Antibody Fv substitutions against a helix-turn-helix transcriptional regulator

The target was a helix-turn-helix transcriptional regulator from Enterobacterales, possibly a single domain of it. Its sequence was: MNTISERLKQKRMELNLTQAQLAEKAGMKQQSIQQIEAGSTQRPRFLFELAAALQCDPLWLLYGKKRGSRAA

The site was a patch of helices and adjoining loops, and the antibody Fv facing it began as: VH: QVQLVQSGAEVKKPGASVKVSCKASGYDFTDGSIHWVRQAPGQGLEWMGRIFPGDGTTKYAPRLQDRVTMTRDTSTSTVYMELSSLRSEDTAVYYCARNFGRGPEYWGQGTTVTVSS VL: DVVMTQSPLSLPVTLGQPASISCKSSQSFNKNYIIYFINWFQQRPGQSPRRLIYWASNRDSGVPDRFSGSGSGTDFTLKISRVEAEDVGVYYCMQSLDEPYTFGQGTRLEIK

Predicted complex (target, then binder):
């Protein structure tokens, strides 16, 4: 099952960002990133800033999409 | 209303240290980061580093990392920037600025530090 | 370090006319990025910097709509559609993709 924890970690690693670097870009504490990646937090407070730092759609980050089909 | 209020102007001799304070109000002090940016007379802006007040972690510009220290006091919602081994080229206005994840948005009023013999 | 190069450095403009300020980065940001971490600041004489634009093109709250930002890759632009007297000051771009954050040299806008 693809979770917000897995989506966040995947995007962070694709961008070559540490948790600290991602936290800085998103205006979050590093511990908050750790909590999301560990599965302790399901709904981050700074969703739009986090998605911007990860270069992704915030709704996809939060909920995922069932298939890879995307509108052009 | 988010406010950042800085300590007053300082005059220092070469070799001394200066510690500038930045008191935050109007938001949860542990959200986001506080950045320090300085501006020498007639010059542009130079990023010095930042601190996350929530856990105290810091990152400094490589040019300054041997001389700068940033700390915070959560009980007073205040961050501090200390610059040691001062030189005349450290004469500048020092700003603190709050970054909510979209870049430094809220800026303090600035603190003039003058280094002269 | 990423170098941000602004042009022009001095920009005299007639009241009511448009102005355009260029900012170019020494590193190519990925063209596929959804968000570019570019800010624009205005510094009026004797004042602290004020953010106008974040994420290259998003106008801050309370910033007049005559200000707009655009760009991608290495090239970013701040435009003022109709310059007003209150727009006098120095304008800085800044990148926040990589630490250390770096600013352009500044563009002094003056009314001629």
């Amino acid at each position: 099952m693809n979770t917000i924890s897995e989506r966040l970690k995947q995007k962070r690693m694709e961008l070559n960002l540490t948790q600290a670097q991602l936290a800085e870009k998103a205006g979050m504490k590093q511990q908050s990133i750790q909590q999301i990646e560990a599965g302790s937090t399901q709904r981050p407070r700074f969703l739009f800033e986090l998605a911007a730092a990860l270069q992704c759609d915030p709704l996809w980050l939060l909920y995922g999409k069932k298939r890879g089909s995307r509108a052009a | 209303q988010v406010q950042l209020v800085q300590s007053g102007a300082e005059v220092k001799k070469p070799g001394a240290s200066v510690k500038v304070s930045c008191k935050a109000s109007g938001y949860d002090f542990t959200d986001g980061s506080i950045h320090w940016v300085r501006q020498a007379p007639g010059q542009g802006l130079e990023w010095m580093g930042r601190i996350f007040p929530g856990d105290g972690t810091t990152k400094y510009a490589p040019r300054l990392q041997d001389r700068v220290t940033m700390t915070r006091d959560t009980s007073t919602s205040t961050v501090y920037m200390e610059l040691s081994s001062l030189r005349s080229e450290d004469t500048a206005v020092y700003y603190c600025a709050r970054n909510f994840g979209r870049g430094p948005e809220y800026w303090g009023q600035g603190t003039t530090v003058t280094v002269s013999s | 370090d990423v170098v941000m190069t602004q042009s022009p450095l001095s920009l005299p403009v007639t009241l009511g006319q448009p102005a355009s300020i260029s900012c170019k980065s020494s590193q190519s940001f990925n063209k596929n990025y959804i968000i570019y971490f570019i800010n624009w600041f205005q510094q009026r004489p004797g004042q602290s910097p004020r953010r106008l634009i974040y994420w290259a093109s998003n106008r801050d709250s309370g910033v007049p709509d005559r200000f707009s930002g655009s760009g991608s890759g290495t090239d970013f632009t701040l435009k003022i559609s109709r310059v007003e007297a209150e727009d006098v000051g120095v304008y800085y771009c800044m990148q926040s993709l990589d630490e250390p954050y770096t600013f352009g040299q500044g563009t002094r806008l003056e009314i001629k």

Binding and structures were predicted by computation throughout, and nothing here came from an assay. The prefixes H: and L: mark the binder's heavy and light chains, and target residues have no prefix. Numbering runs sequentially along each chain and follows no antibody scheme. Each mutant was compared with the parent sequence, meaning the best design up to that point.

H:N99→D changed a CDR-H3 asparagine that only grazed target G27. After this substitution, the binder showed a large loss in predicted affinity relative to the parent sequence. The mutant could not be placed reliably on the target. Its new negative charge may have been unwelcome near the acidic E24.

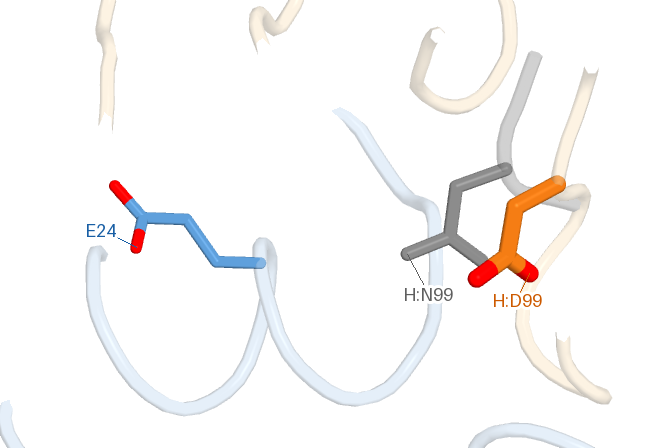
H:N99→D is shown with target E24, with the old side chain in gray, the new one in orange and the target in blue. Here and below, any dashes link polar atoms that lie close in one sampled model; the text counts only contacts that most of the models share.

L:E99→R reversed the charge of a CDR-L3 glutamate that sat close to another acid, target E24. Compared with the parent sequence, it produced about equivalent predicted binding and was not kept. The arginine lay against E24 and formed a salt bridge with it. The cost of desolvating and ordering a long side chain perhaps offset the better charge match.

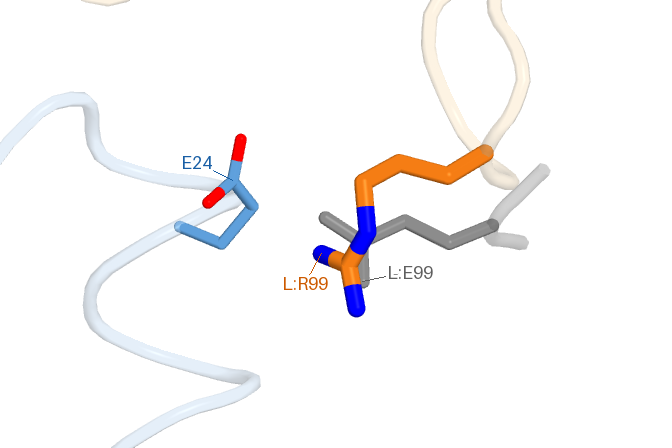
L:E99→R is shown with target E24.

H:R102→Y replaced a CDR-H3 arginine that rested against target E49 and made a salt bridge to it. The substitution greatly weakened predicted binding. No dependable bound arrangement emerged. Tyrosine could not supply the positive charge, and its rigid ring may also have fitted poorly.

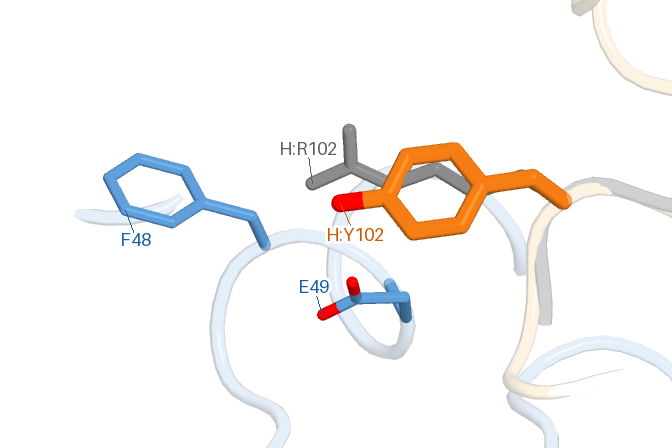
H:R102→Y is overlaid on the parent's pose beside target F48 and E49.

L:I34→S altered a CDR-L1 isoleucine that touched target C56 and hydrogen-bonded through its backbone to Q55. Afterwards, computed affinity fell far below that of the parent sequence, and the binding geometry was uncertain. Serine retains the same backbone groups, so the loss of nonpolar bulk was the likelier cause.

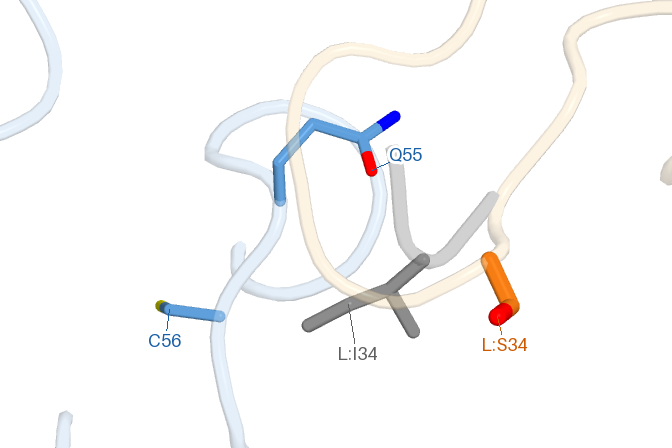
L:I34→S is overlaid on the parent's pose beside target Q55 and C56.

L:F37→M exchanged a CDR-L1 ring lying against target A52 and A53 for a flexible chain. It produced much looser modelled binding than the parent sequence, with no well-defined complex. The small alanines probably offered a shallow surface that a flat ring covered better.

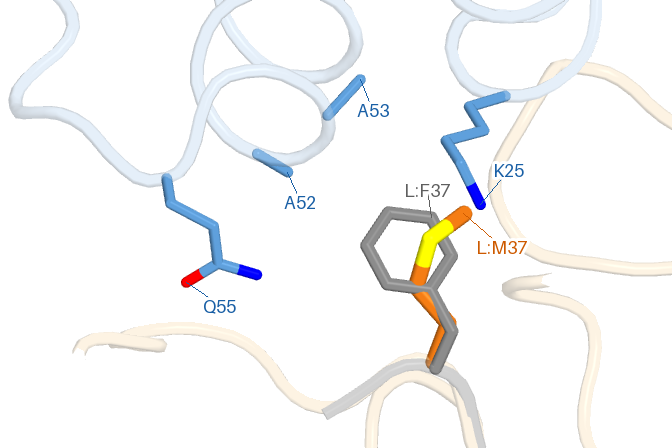
L:F37→M is overlaid on the parent's pose near target K25, A52, A53 and Q55.

L:F37→W put a larger aromatic in place of the same phenylalanine over A52 and A53. This sharply weakened predicted binding, again leaving no trustworthy pose. Taken with the methionine result, it suggested that the position needed the size and shape of phenylalanine, beyond simple hydrophobicity.

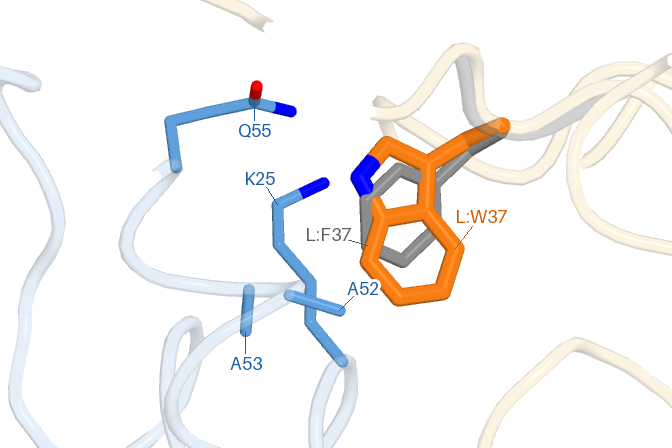
L:F37→W is overlaid on the parent's pose near target K25, A52, A53 and Q55.

H:G54→W added a bulky side chain in CDR-H2, where glycine had only brushed target K29. The mutant showed rough parity in predicted affinity with the parent sequence and was not retained. Tryptophan settled against M28 and K29, and H:F100 gained contact with F46. The added packing may have been cancelled by the loss of glycine's backbone freedom.

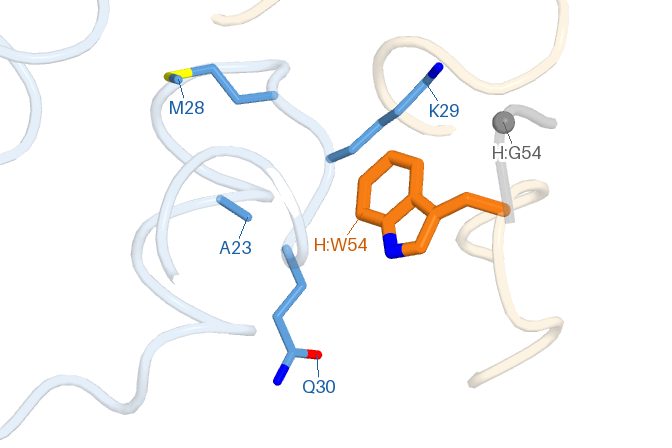
H:G54→W is shown with target A23, M28, K29 and Q30.

L:I34→A trimmed the isoleucine that met target Q55 and C56 to a methyl group. Compared with the parent sequence, it produced far looser computed binding, and no reliable interface was found. Since alanine and serine both fared badly, polarity alone seemed an unlikely explanation. The larger side chain may have filled space or supported the shape of the loop.

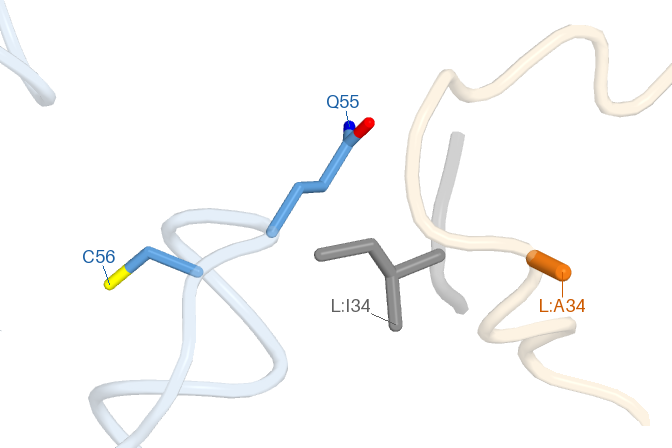
L:I34→A is shown with target Q55 and C56.

H:G32→A added a methyl group to a CDR-H1 glycine whose backbone hydrogen-bonded to that of target G27. It severely weakened predicted binding, and the Fv's position could not be established. Such a close approach of the main chains probably left no room for a side chain.

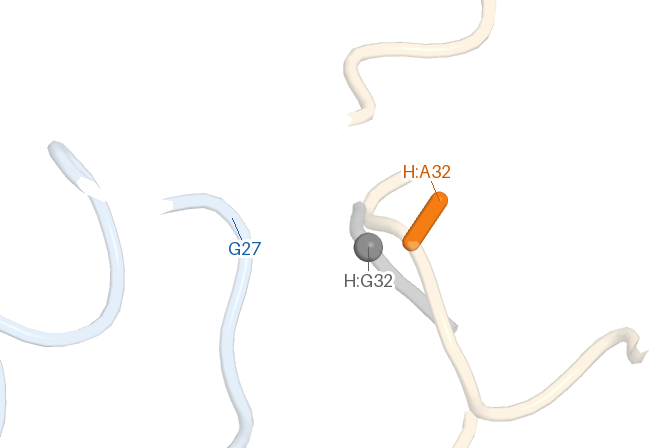
H:G32→A is overlaid on the parent's pose beside target G27.

H:F100→I replaced a CDR-H3 phenylalanine in marginal contact with target A26, G27 and E49. After the substitution, expected affinity stayed about level with the parent sequence, which was retained. Isoleucine skimmed the same residues, suggesting that the ring contributed little in this background.

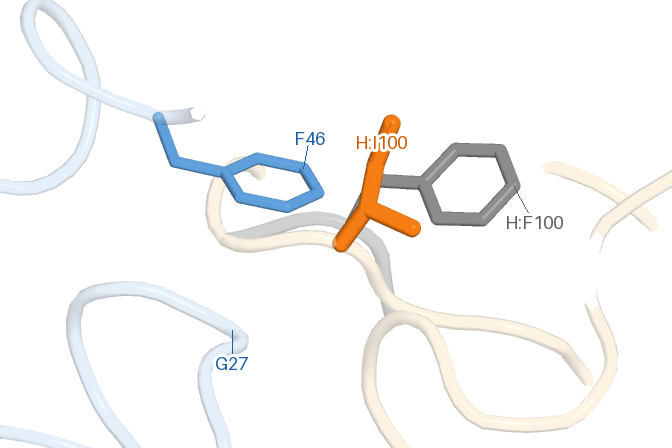
H:F100→I is shown with target G27 and F46.

H:F52→M changed a CDR-H2 phenylalanine that lay across target E24, G27 and M28. It produced tighter predicted binding, and the mutant became the parent sequence. Methionine kept only the packing with E24, while H:T30 gained a hydrogen bond to K29. A slimmer, more flexible side chain may have let the neighbouring CDR-H1 sit more favourably.

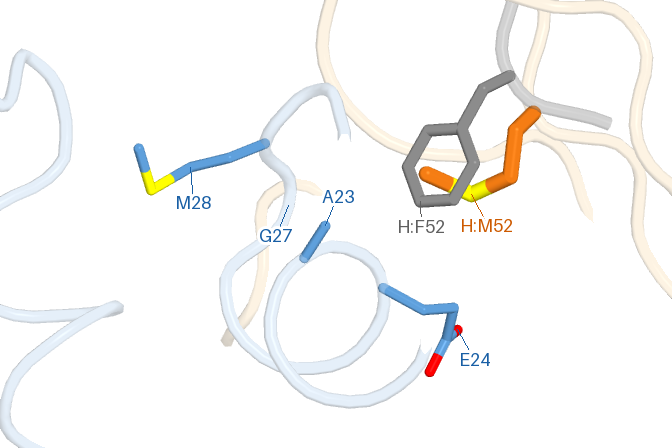
H:F52→M is shown with target A23, E24, G27 and M28.

L:K31→P replaced a CDR-L1 lysine that had no consistent contact with the target. It had essentially no effect on modelled binding and was not carried forward. Proline made no lasting contact either, but L:Y33 gained packing with target L15 while L:I34 lost its packing with C56. The loop apparently traded these contacts evenly, hinting that L:I34 mattered for more than touching C56.

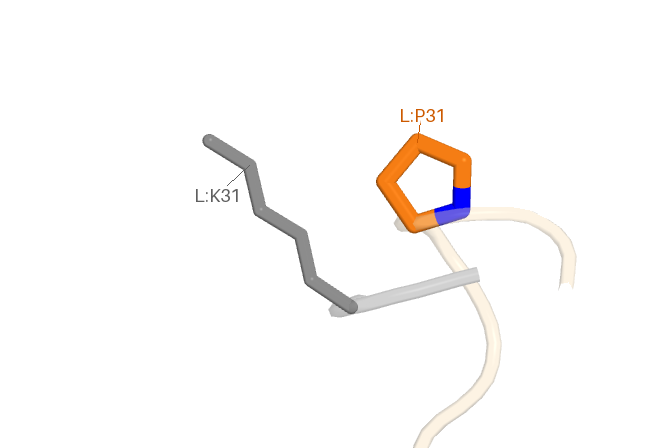
L:K31→P is shown with no target residue close enough to draw.

L:I35→N put a polar amide in place of a CDR-L1 isoleucine that leaned on target A52 and made a backbone hydrogen bond to Q55. The binder then showed a large loss in predicted affinity relative to the parent sequence, with no convincing bound pose. An amide was probably costly to bury against the methyl group of A52.

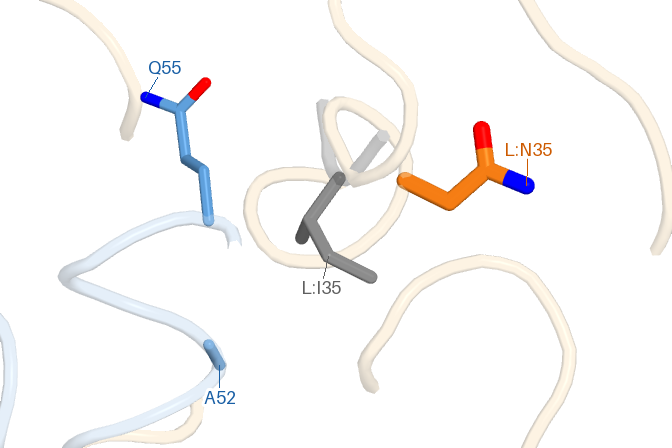
L:I35→N is shown with target A52 and Q55.

H:R102→S swapped the arginine paired with target E49 for a short, neutral residue. Compared with the parent sequence, it produced looser computed binding. Serine made no stable contact, although H:S33, H:H35 and H:N99 gained hydrogen bonds to E24. These apparently did not make up for the salt bridge, which neither serine nor tyrosine could form.

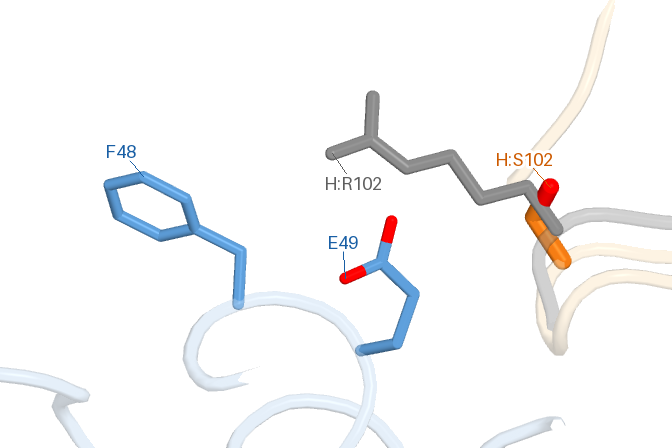
H:R102→S is shown with target F48 and E49.

H:E105→D shortened a CDR-H3 glutamate that made no persistent target contact. It improved predicted binding and joined H:F52→M in the parent sequence. Aspartate also stayed off the target, but H:F100 now packed against F46. The benefit was probably indirect, through the shape of the loop, and the contacts did not fully explain it, since the same packing had appeared with H:G54→W without a gain.

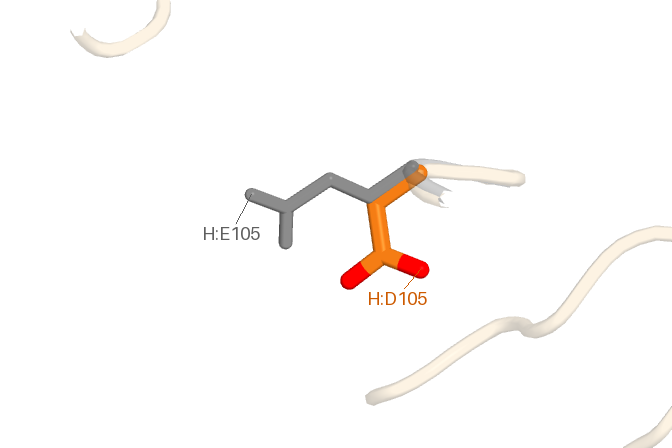
H:E105→D is shown with no target residue close enough to draw.

L:I35→V removed one carbon from the isoleucine that contacted target A52 and Q55. The mutant showed near parity in computed affinity with the parent sequence and was not adopted. Valine preserved both the A52 packing and the backbone hydrogen bond to Q55. Set beside the asparagine result, this suggested that a branched, nonpolar side chain mattered more than its exact length.

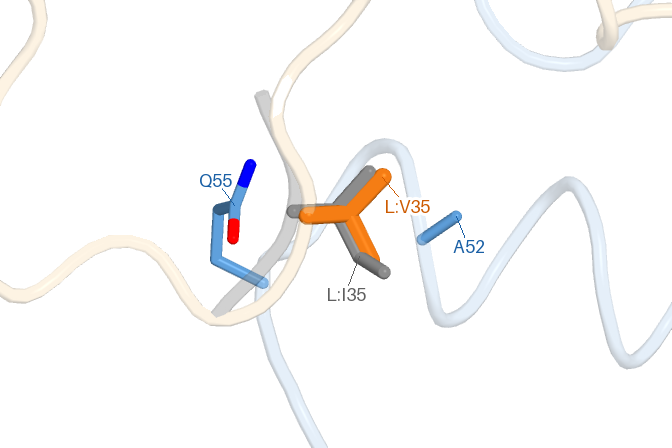
L:I35→V is shown with target A52 and Q55.

H:F100→W enlarged the ring that now rested on target F46. It produced looser predicted binding than the parent sequence. Tryptophan still met F46, so the contacts did not explain the loss. Given that isoleucine had been tolerated in an earlier parent, the extra bulk may have strained the loop.

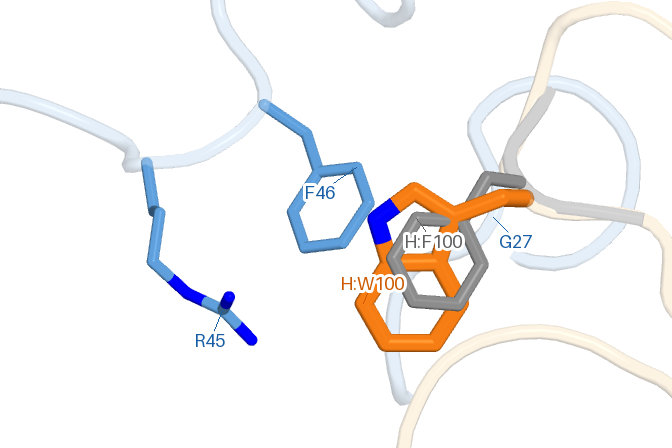
H:F100→W is shown with target G27, R45 and F46.

The best design overall carried H:F52→M/H:E105→D. It was predicted to bind far better than the starting Fv, and its interface was modelled with moderate confidence. Its sequence was: VH: QVQLVQSGAEVKKPGASVKVSCKASGYDFTDGSIHWVRQAPGQGLEWMGRIMPGDGTTKYAPRLQDRVTMTRDTSTSTVYMELSSLRSEDTAVYYCARNFGRGPDYWGQGTTVTVSS VL: DVVMTQSPLSLPVTLGQPASISCKSSQSFNKNYIIYFINWFQQRPGQSPRRLIYWASNRDSGVPDRFSGSGSGTDFTLKISRVEAEDVGVYYCMQSLDEPYTFGQGTRLEIK

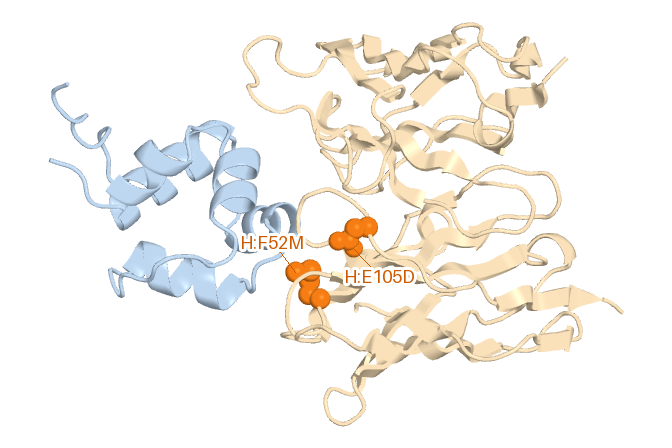
The whole final complex is shown with the target in pale blue, the binder in pale orange and the side chains of H:F52→M/H:E105→D as orange spheres.

On the light chain, the predictions favoured nonpolar CDR-L1 side chains along the target stretch from A52 to C56: phenylalanine at L:37, isoleucine at L:34, and isoleucine or valine at L:35, with backbone hydrogen bonds to Q55. On the heavy chain, they favoured glycine at H:32 against the backbone of G27 and arginine at H:102 to pair with E49. They also preferred a flexible methionine at H:52 beside E24 and the shorter acid at H:105, with phenylalanine at H:100 resting on F46.

The predictions argued against an acid at H:99, even a methyl group at H:32, a neutral residue at H:102, small residues at L:34 and a polar amide at L:35. They likewise disfavoured methionine or tryptophan at L:37 and tryptophan at H:100. Extra contacts alone, whether a salt bridge from L:99 or packing from H:54, brought no clear predicted gain.